User: A tryptophan in a loop stands out at this site on Csm2, a CRISPR system Cms protein from Veillonella. How does this nanobody meet the site?

Target: MIQGKFNWDIDIVTKAEETIGRLRYNPKCKKTDEVFDVKYAQVRKILSSVVAIKNKLGVEQRKSKSFDKLPDSIAMEVRFLKTTFLYQAGRDKDYKYPIKSFIEDSQLVEMVECIGTDVKKFDMFCKYVEALVAFYKYRAVSVIADTNDTWNKNKPYNNQNYNQSNGNRR

Starting nanobody: EVQLVESGGGLVQPGGSLTLSCAASGFTIGFYRMAWYRQAPGKKRELVAGITLRGKTDYMDSVKGRFTISRDNAKNSVYLQMNSLRAEDTAVYYCAAKRVLSTNPDYWGQGTLVTVSS

Model: None of these binders has been made or assayed, so structures and outcomes alike are predictions. Numbering is sequential along each chain, with no antibody scheme.

Binder R33 touches that tryptophan, target W151, and forms salt bridges with target D146 and D149. Binder F31, also in CDR1, lies against the target's helices, while CDR2 and CDR3 meet around target D146. Each trial is compared with the parent, the best design so far.

User: What do L53F and K56Y in CDR2 do?

Model: The variant ranks far lower. Binder L53 nestles against target S142, V143 and D146, and its backbone hydrogen-bonds to Y25 and D146, while binder K56 has no steady partner. The variant cannot be placed reliably. A rigid ring may fit badly in the leucine's space, though neither swap is isolated.

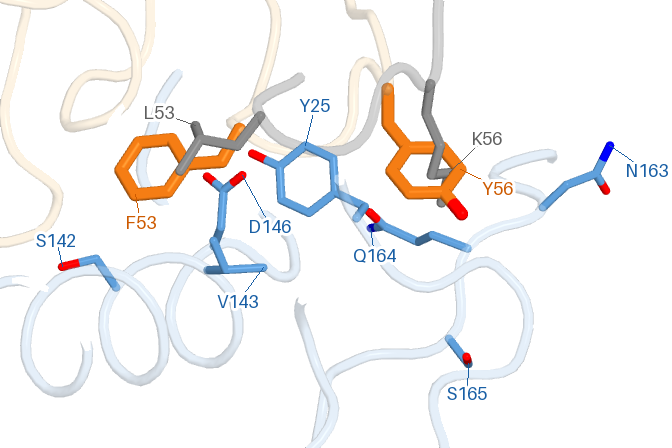
L53F and K56Y, with old side chains gray, new ones orange and target residues, including Y25, V143 and D146, blue. The close-ups each come from a single predicted structure, whose polar contacts are dashed; the text goes by what most predictions agree on, which may be fewer bonds.

User: And T28A with F31Y, in CDR1?

Model: This pair ranks higher and becomes the parent. Binder T28 rests against target E17, E18 and G21, which the smaller alanine only grazes. In a shifted pose, Y31 keeps the ring's contacts with target E17, G21, F135, Y138 and R139, loses I20, and hydrogen-bonds to the E17 backbone. Either that bond or reduced bulk beside the helix could explain the gain.

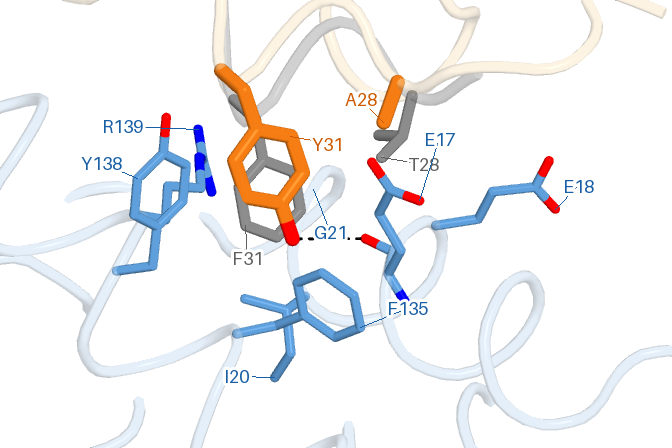
T28A and F31Y near target E17, G21, F135, Y138 and R139.

User: How about I51S in CDR2 and V100M in CDR3?

Model: They rank lower. Methionine meets target A145 and D146 as valine does, and serine brushes target W151 where isoleucine has no steady contact. The binder shifts: its A28 gains target G21 and its N73 hydrogen-bonds to target Y25, but Y31 loses target F135. Removing isoleucine might also weaken the nanobody's own core.

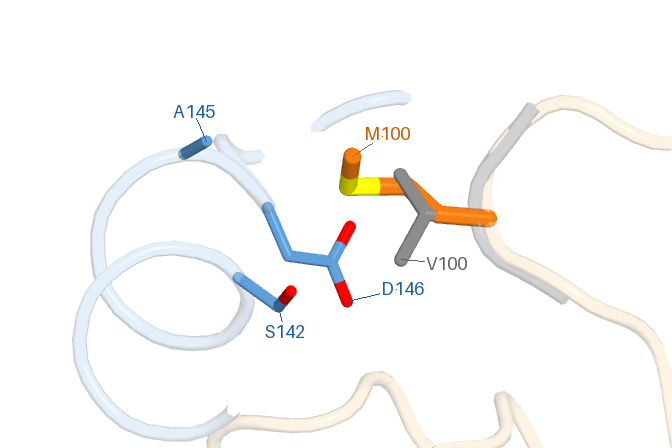
V100M by target S142, A145 and D146, with the old binder laid onto the new pose.

User: What comes of G50F and R54K in CDR2?

Model: The rank is about level, so the parent stays. Lysine keeps arginine's positive charge and its contacts with target Y25 and V143. Binder F50 reaches target W151, which glycine does not, yet the pair brings no net benefit.

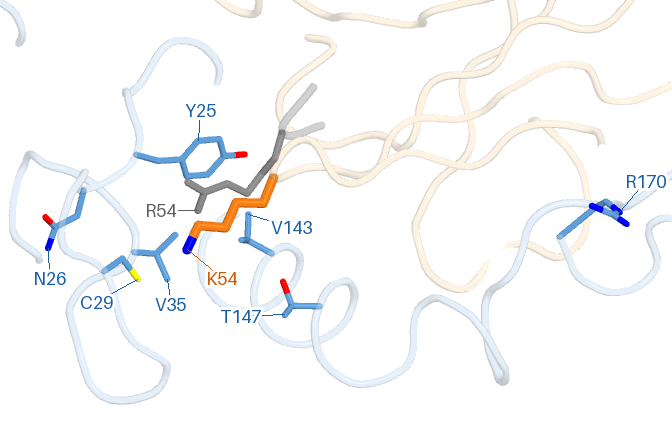
R54K with target Y25, V143 and their neighbours.

User: What about G30M in CDR1 with L53R?

Model: That design ranks far lower. In the parent, the backbone of binder G30 hydrogen-bonds to target R139, and L53 sits against target S142, V143 and D146. No dependable pose emerges afterward. Both swaps lengthen side chains where the binder's backbone approaches the target, so crowding is plausible.

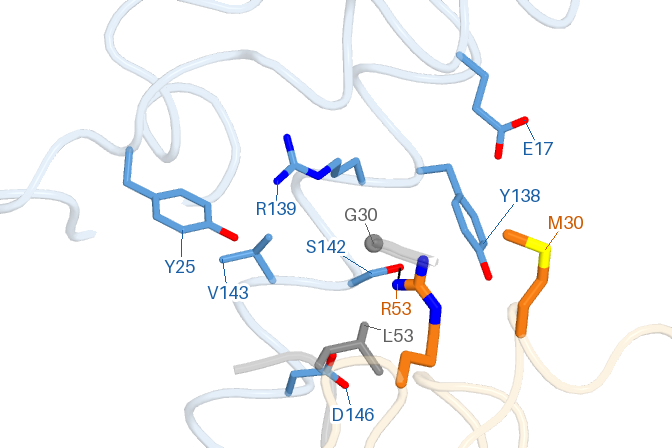
G30M and L53R near target Y25, R139, V143 and D146.

User: Suppose L53F is paired with R54S?

Model: It ranks far lower. F53 keeps the backbone bond to target Y25 but loses the one to D146, along with the S142 contact. S54 leaves target Y25 and V143 to hydrogen-bond with D146, as binder T52 now does too. Binder V100 loses target A145 and D146, and Y31 loses target F135. The new polar bonds apparently cannot repay the lost fit.

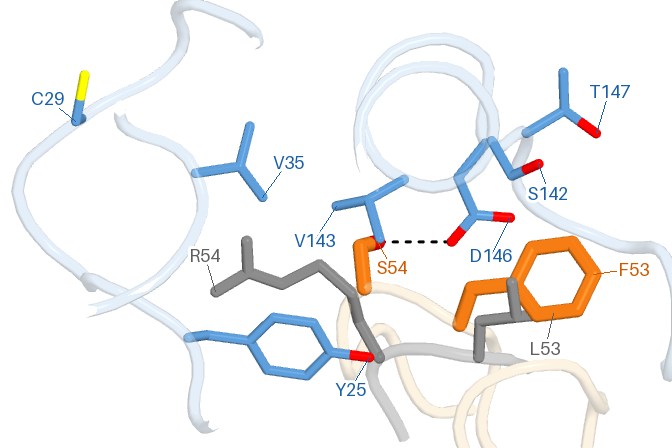
L53F and R54S among target Y25, S142, V143 and D146.

User: How do Y31R and R33F in CDR1 fare?

Model: Far lower than the parent. The swaps remove both the ring lying against the target's helices and the salt bridge to target D146, and the resulting placement is uncertain. Exchanging aromatic and charged character probably mismatches one or both spots.

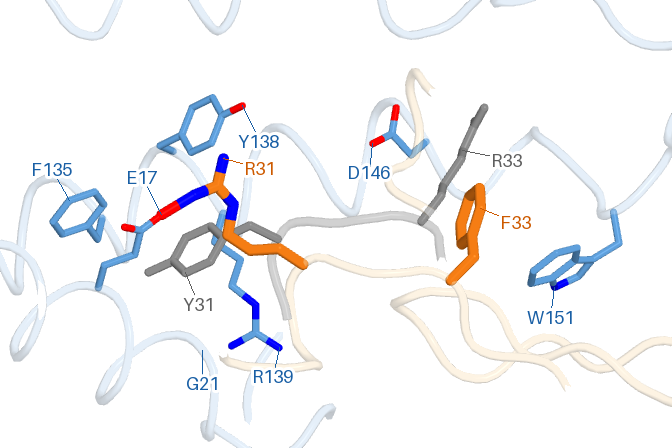
Y31R and R33F with target E17, F135, Y138, R139, D146 and W151.

User: And G26K in CDR1 with R54W?

Model: These rank far lower. Binder position 26 only skims target E18 either way. W54 keeps target V143 but trades Y25 for C29 and V35 as the pose moves. The bulky indole may pull CDR2 out of place, though losing a flexible glycine could also matter.

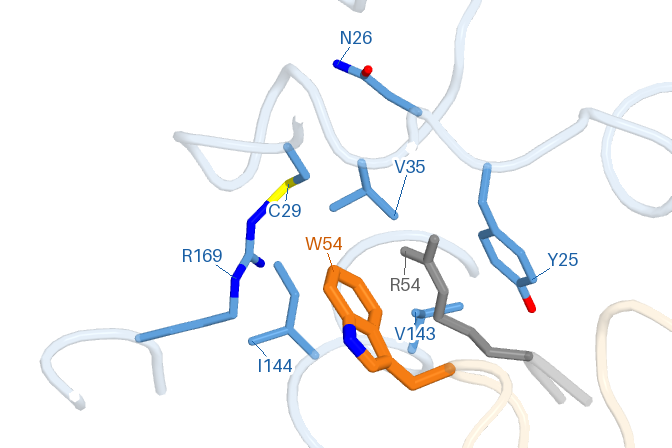
R54W beside target Y25, C29, V35 and V143.

User: What happens with Y31F plus P105F in CDR3?

Model: The result ranks higher and is the new parent, with T28A retained. Binder P105 has no steady partner, whereas F105 lies against target W151. F31 gives up the hydrogen bond to target E17 and regains I20, while binder A28 now touches E17 and bonds to it through the backbone. Covering the tryptophan's broad face with a ring is a likely contributor, though the swaps come together.

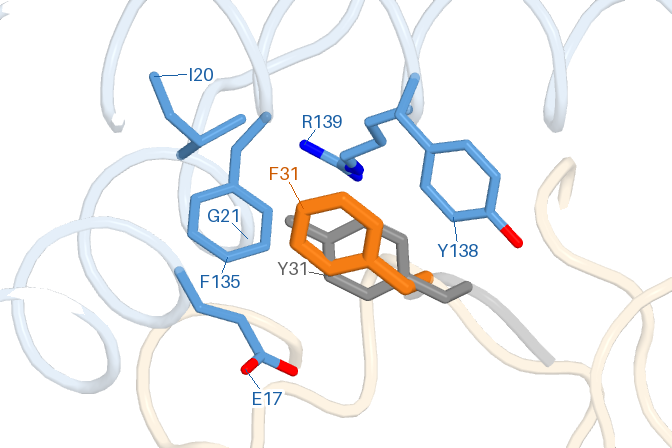
Y31F amid target E17, I20, G21, F135, Y138 and R139.

User: Where do G30Q and the CDR2 swap D58N land?

Model: They rank far lower. Binder D58 only grazes target T150 and W151, whereas G30 holds the backbone bond to target R139. Glutamine at 30 is thus the likelier cause, but there is no trustworthy pose to confirm it.

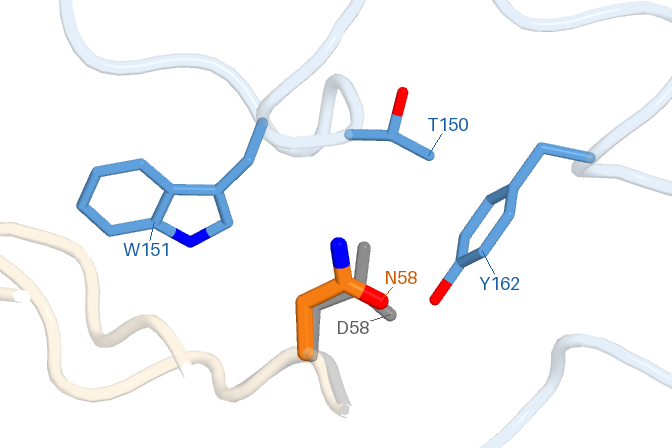
D58N near target T150 and W151, with the variant laid onto the parent's pose.

User: What about F27V in CDR1 and Y59L in CDR2?

Model: The rank hardly moves, and neither swap is kept. Binder position 27 loses a faint touch on target E17, and 59 has no steady contact before or after. Binder T52 gains target D146 while A28 loses its bond to E17, changes that may offset each other.

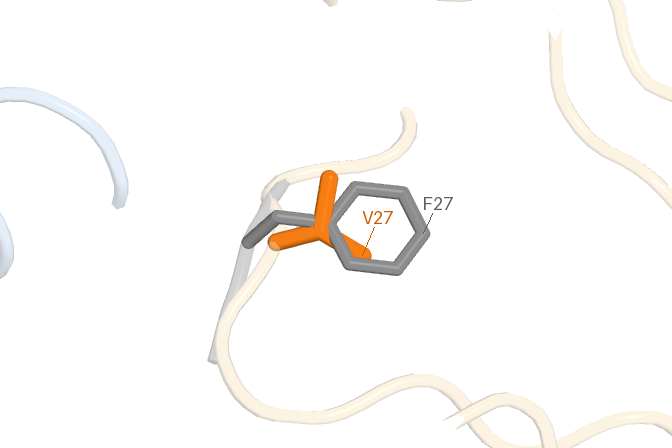
F27V, with the old binder laid onto the new pose and no target residue close enough to draw.

User: And G30D together with R33L?

Model: This trial ranks far lower. Leucine cannot replace binder R33's salt bridge to target D146, and aspartate adds a charged side chain where G30 bonds to target R139. Either could be costly, but the pose is too uncertain to show new contacts.

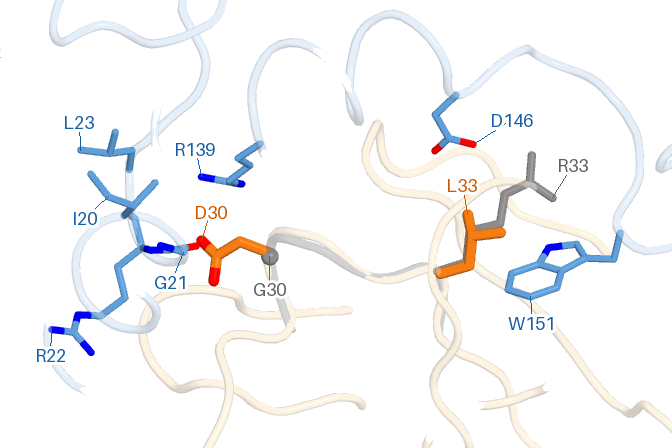
G30D and R33L near target R139, D146 and W151, with the variant laid onto the parent's pose.

User: How does Y59N do with R99S in CDR3?

Model: It roughly ties, leaving the parent in place. N59 comes just within reach of target K153, and binder position 99 skims target Y138 with either side chain. Binder K98 loses target W151 and V100 loses target S142, suggesting that those contacts are dispensable here.

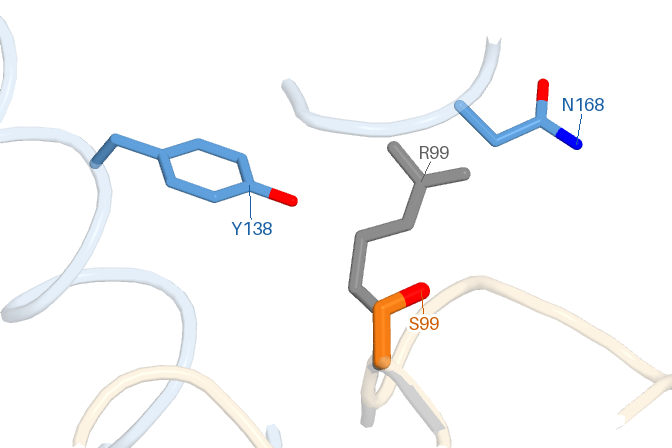
R99S by target Y138 and N168, with the old binder laid onto the new pose.

User: What of G30P with S102T in CDR3?

Model: The pair ranks lower. Binder position 102 makes no steady contact in either form. P30 touches target G21 but loses the bond to R139, perhaps because its ring restricts the backbone. Binder A28 also loses its bond to target E17, F31 loses target G21, and K98 loses target W151.

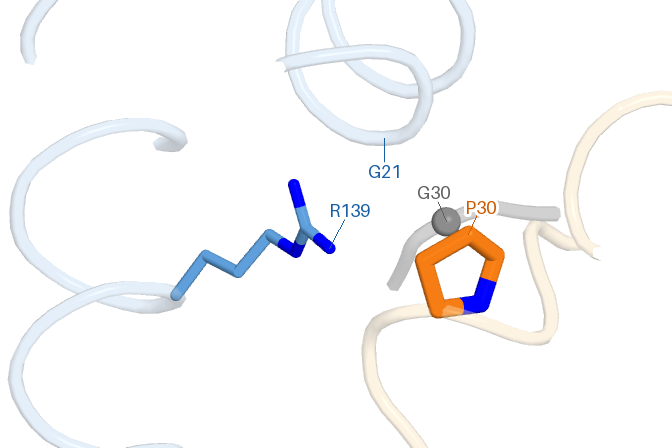
G30P with target G21 and R139.

User: And G30Y with K56Q?

Model: That combination ranks far lower. Y30 leans on target G21 and R22 instead of bonding to R139. Binder F31 loses target I20 and F135, and A28 its bond to E17, as though tyrosine pries CDR1 away. Q56 also drops lysine's hydrogen bond to the backbone of target N148, so the cost may be shared.

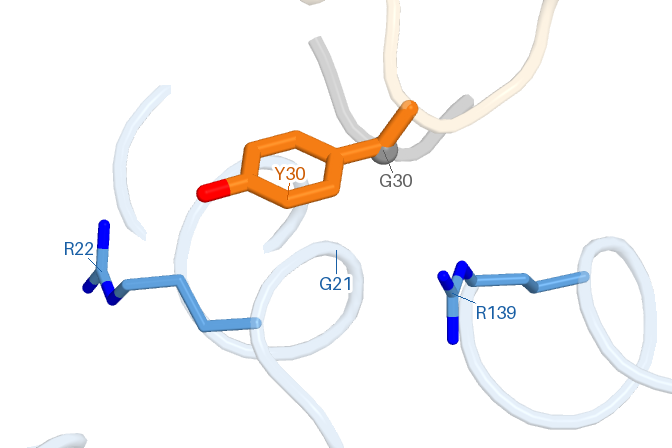
G30Y beside target G21, R22 and R139.

User: What do L53P and V100P give?

Model: A far lower rank. P53 keeps only the backbone bond to target Y25, losing S142, V143 and D146. P100 holds target D146 but loses S142 and A145. Proline has little reach and no backbone NH, which may explain the thinner interface.

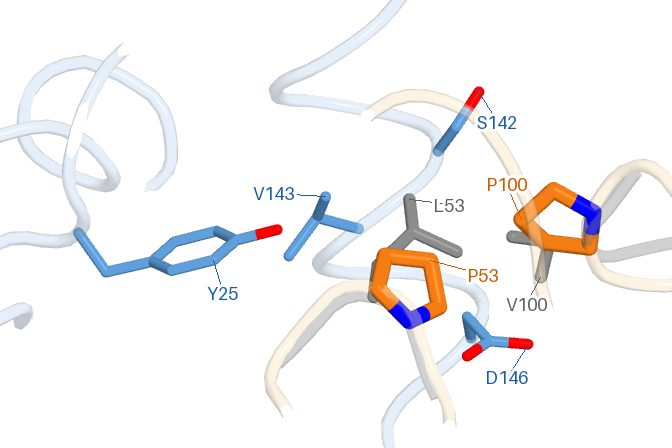
L53P and V100P near target Y25, S142, V143 and D146, with the old binder laid onto the new pose.

User: Which design ranks highest overall?

Model: The one carrying T28A and P105F, with position 31 back at phenylalanine. It ranks far higher than the start, and its interface is predicted with confidence.

Final nanobody: EVQLVESGGGLVQPGGSLTLSCAASGFAIGFYRMAWYRQAPGKKRELVAGITLRGKTDYMDSVKGRFTISRDNAKNSVYLQMNSLRAEDTAVYYCAAKRVLSTNFDYWGQGTLVTVSS

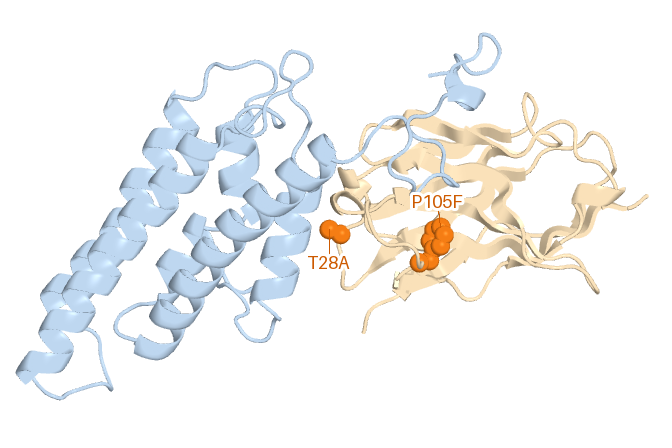
The whole final complex, with the target pale blue, the binder pale orange and the T28A and P105F side chains as orange spheres.

User: So what does this target want from a binder?

Model: Against the helices, the predictions favor a compact CDR1: a small alanine at binder position 28, glycine at 30 bonding to target R139, and an aromatic ring at 31. Around target V143 and D146, they favor leucine at 53 and a positive arginine at 33, supported by valine at 100 and a long, flexible arginine or lysine at 54. In the target's loop, they favor an aromatic F105 against W151, which binder R33, A35, L47 and K98 also surround, while binder K56 bonds to target N148.

The predictions argue against replacing G30, L53 or R33, since every such variant ranks lower, and against serine or tryptophan at 54. Binder positions 27, 59 and 99 look more tolerant. Because the swaps come in pairs, each single-position preference remains an inference.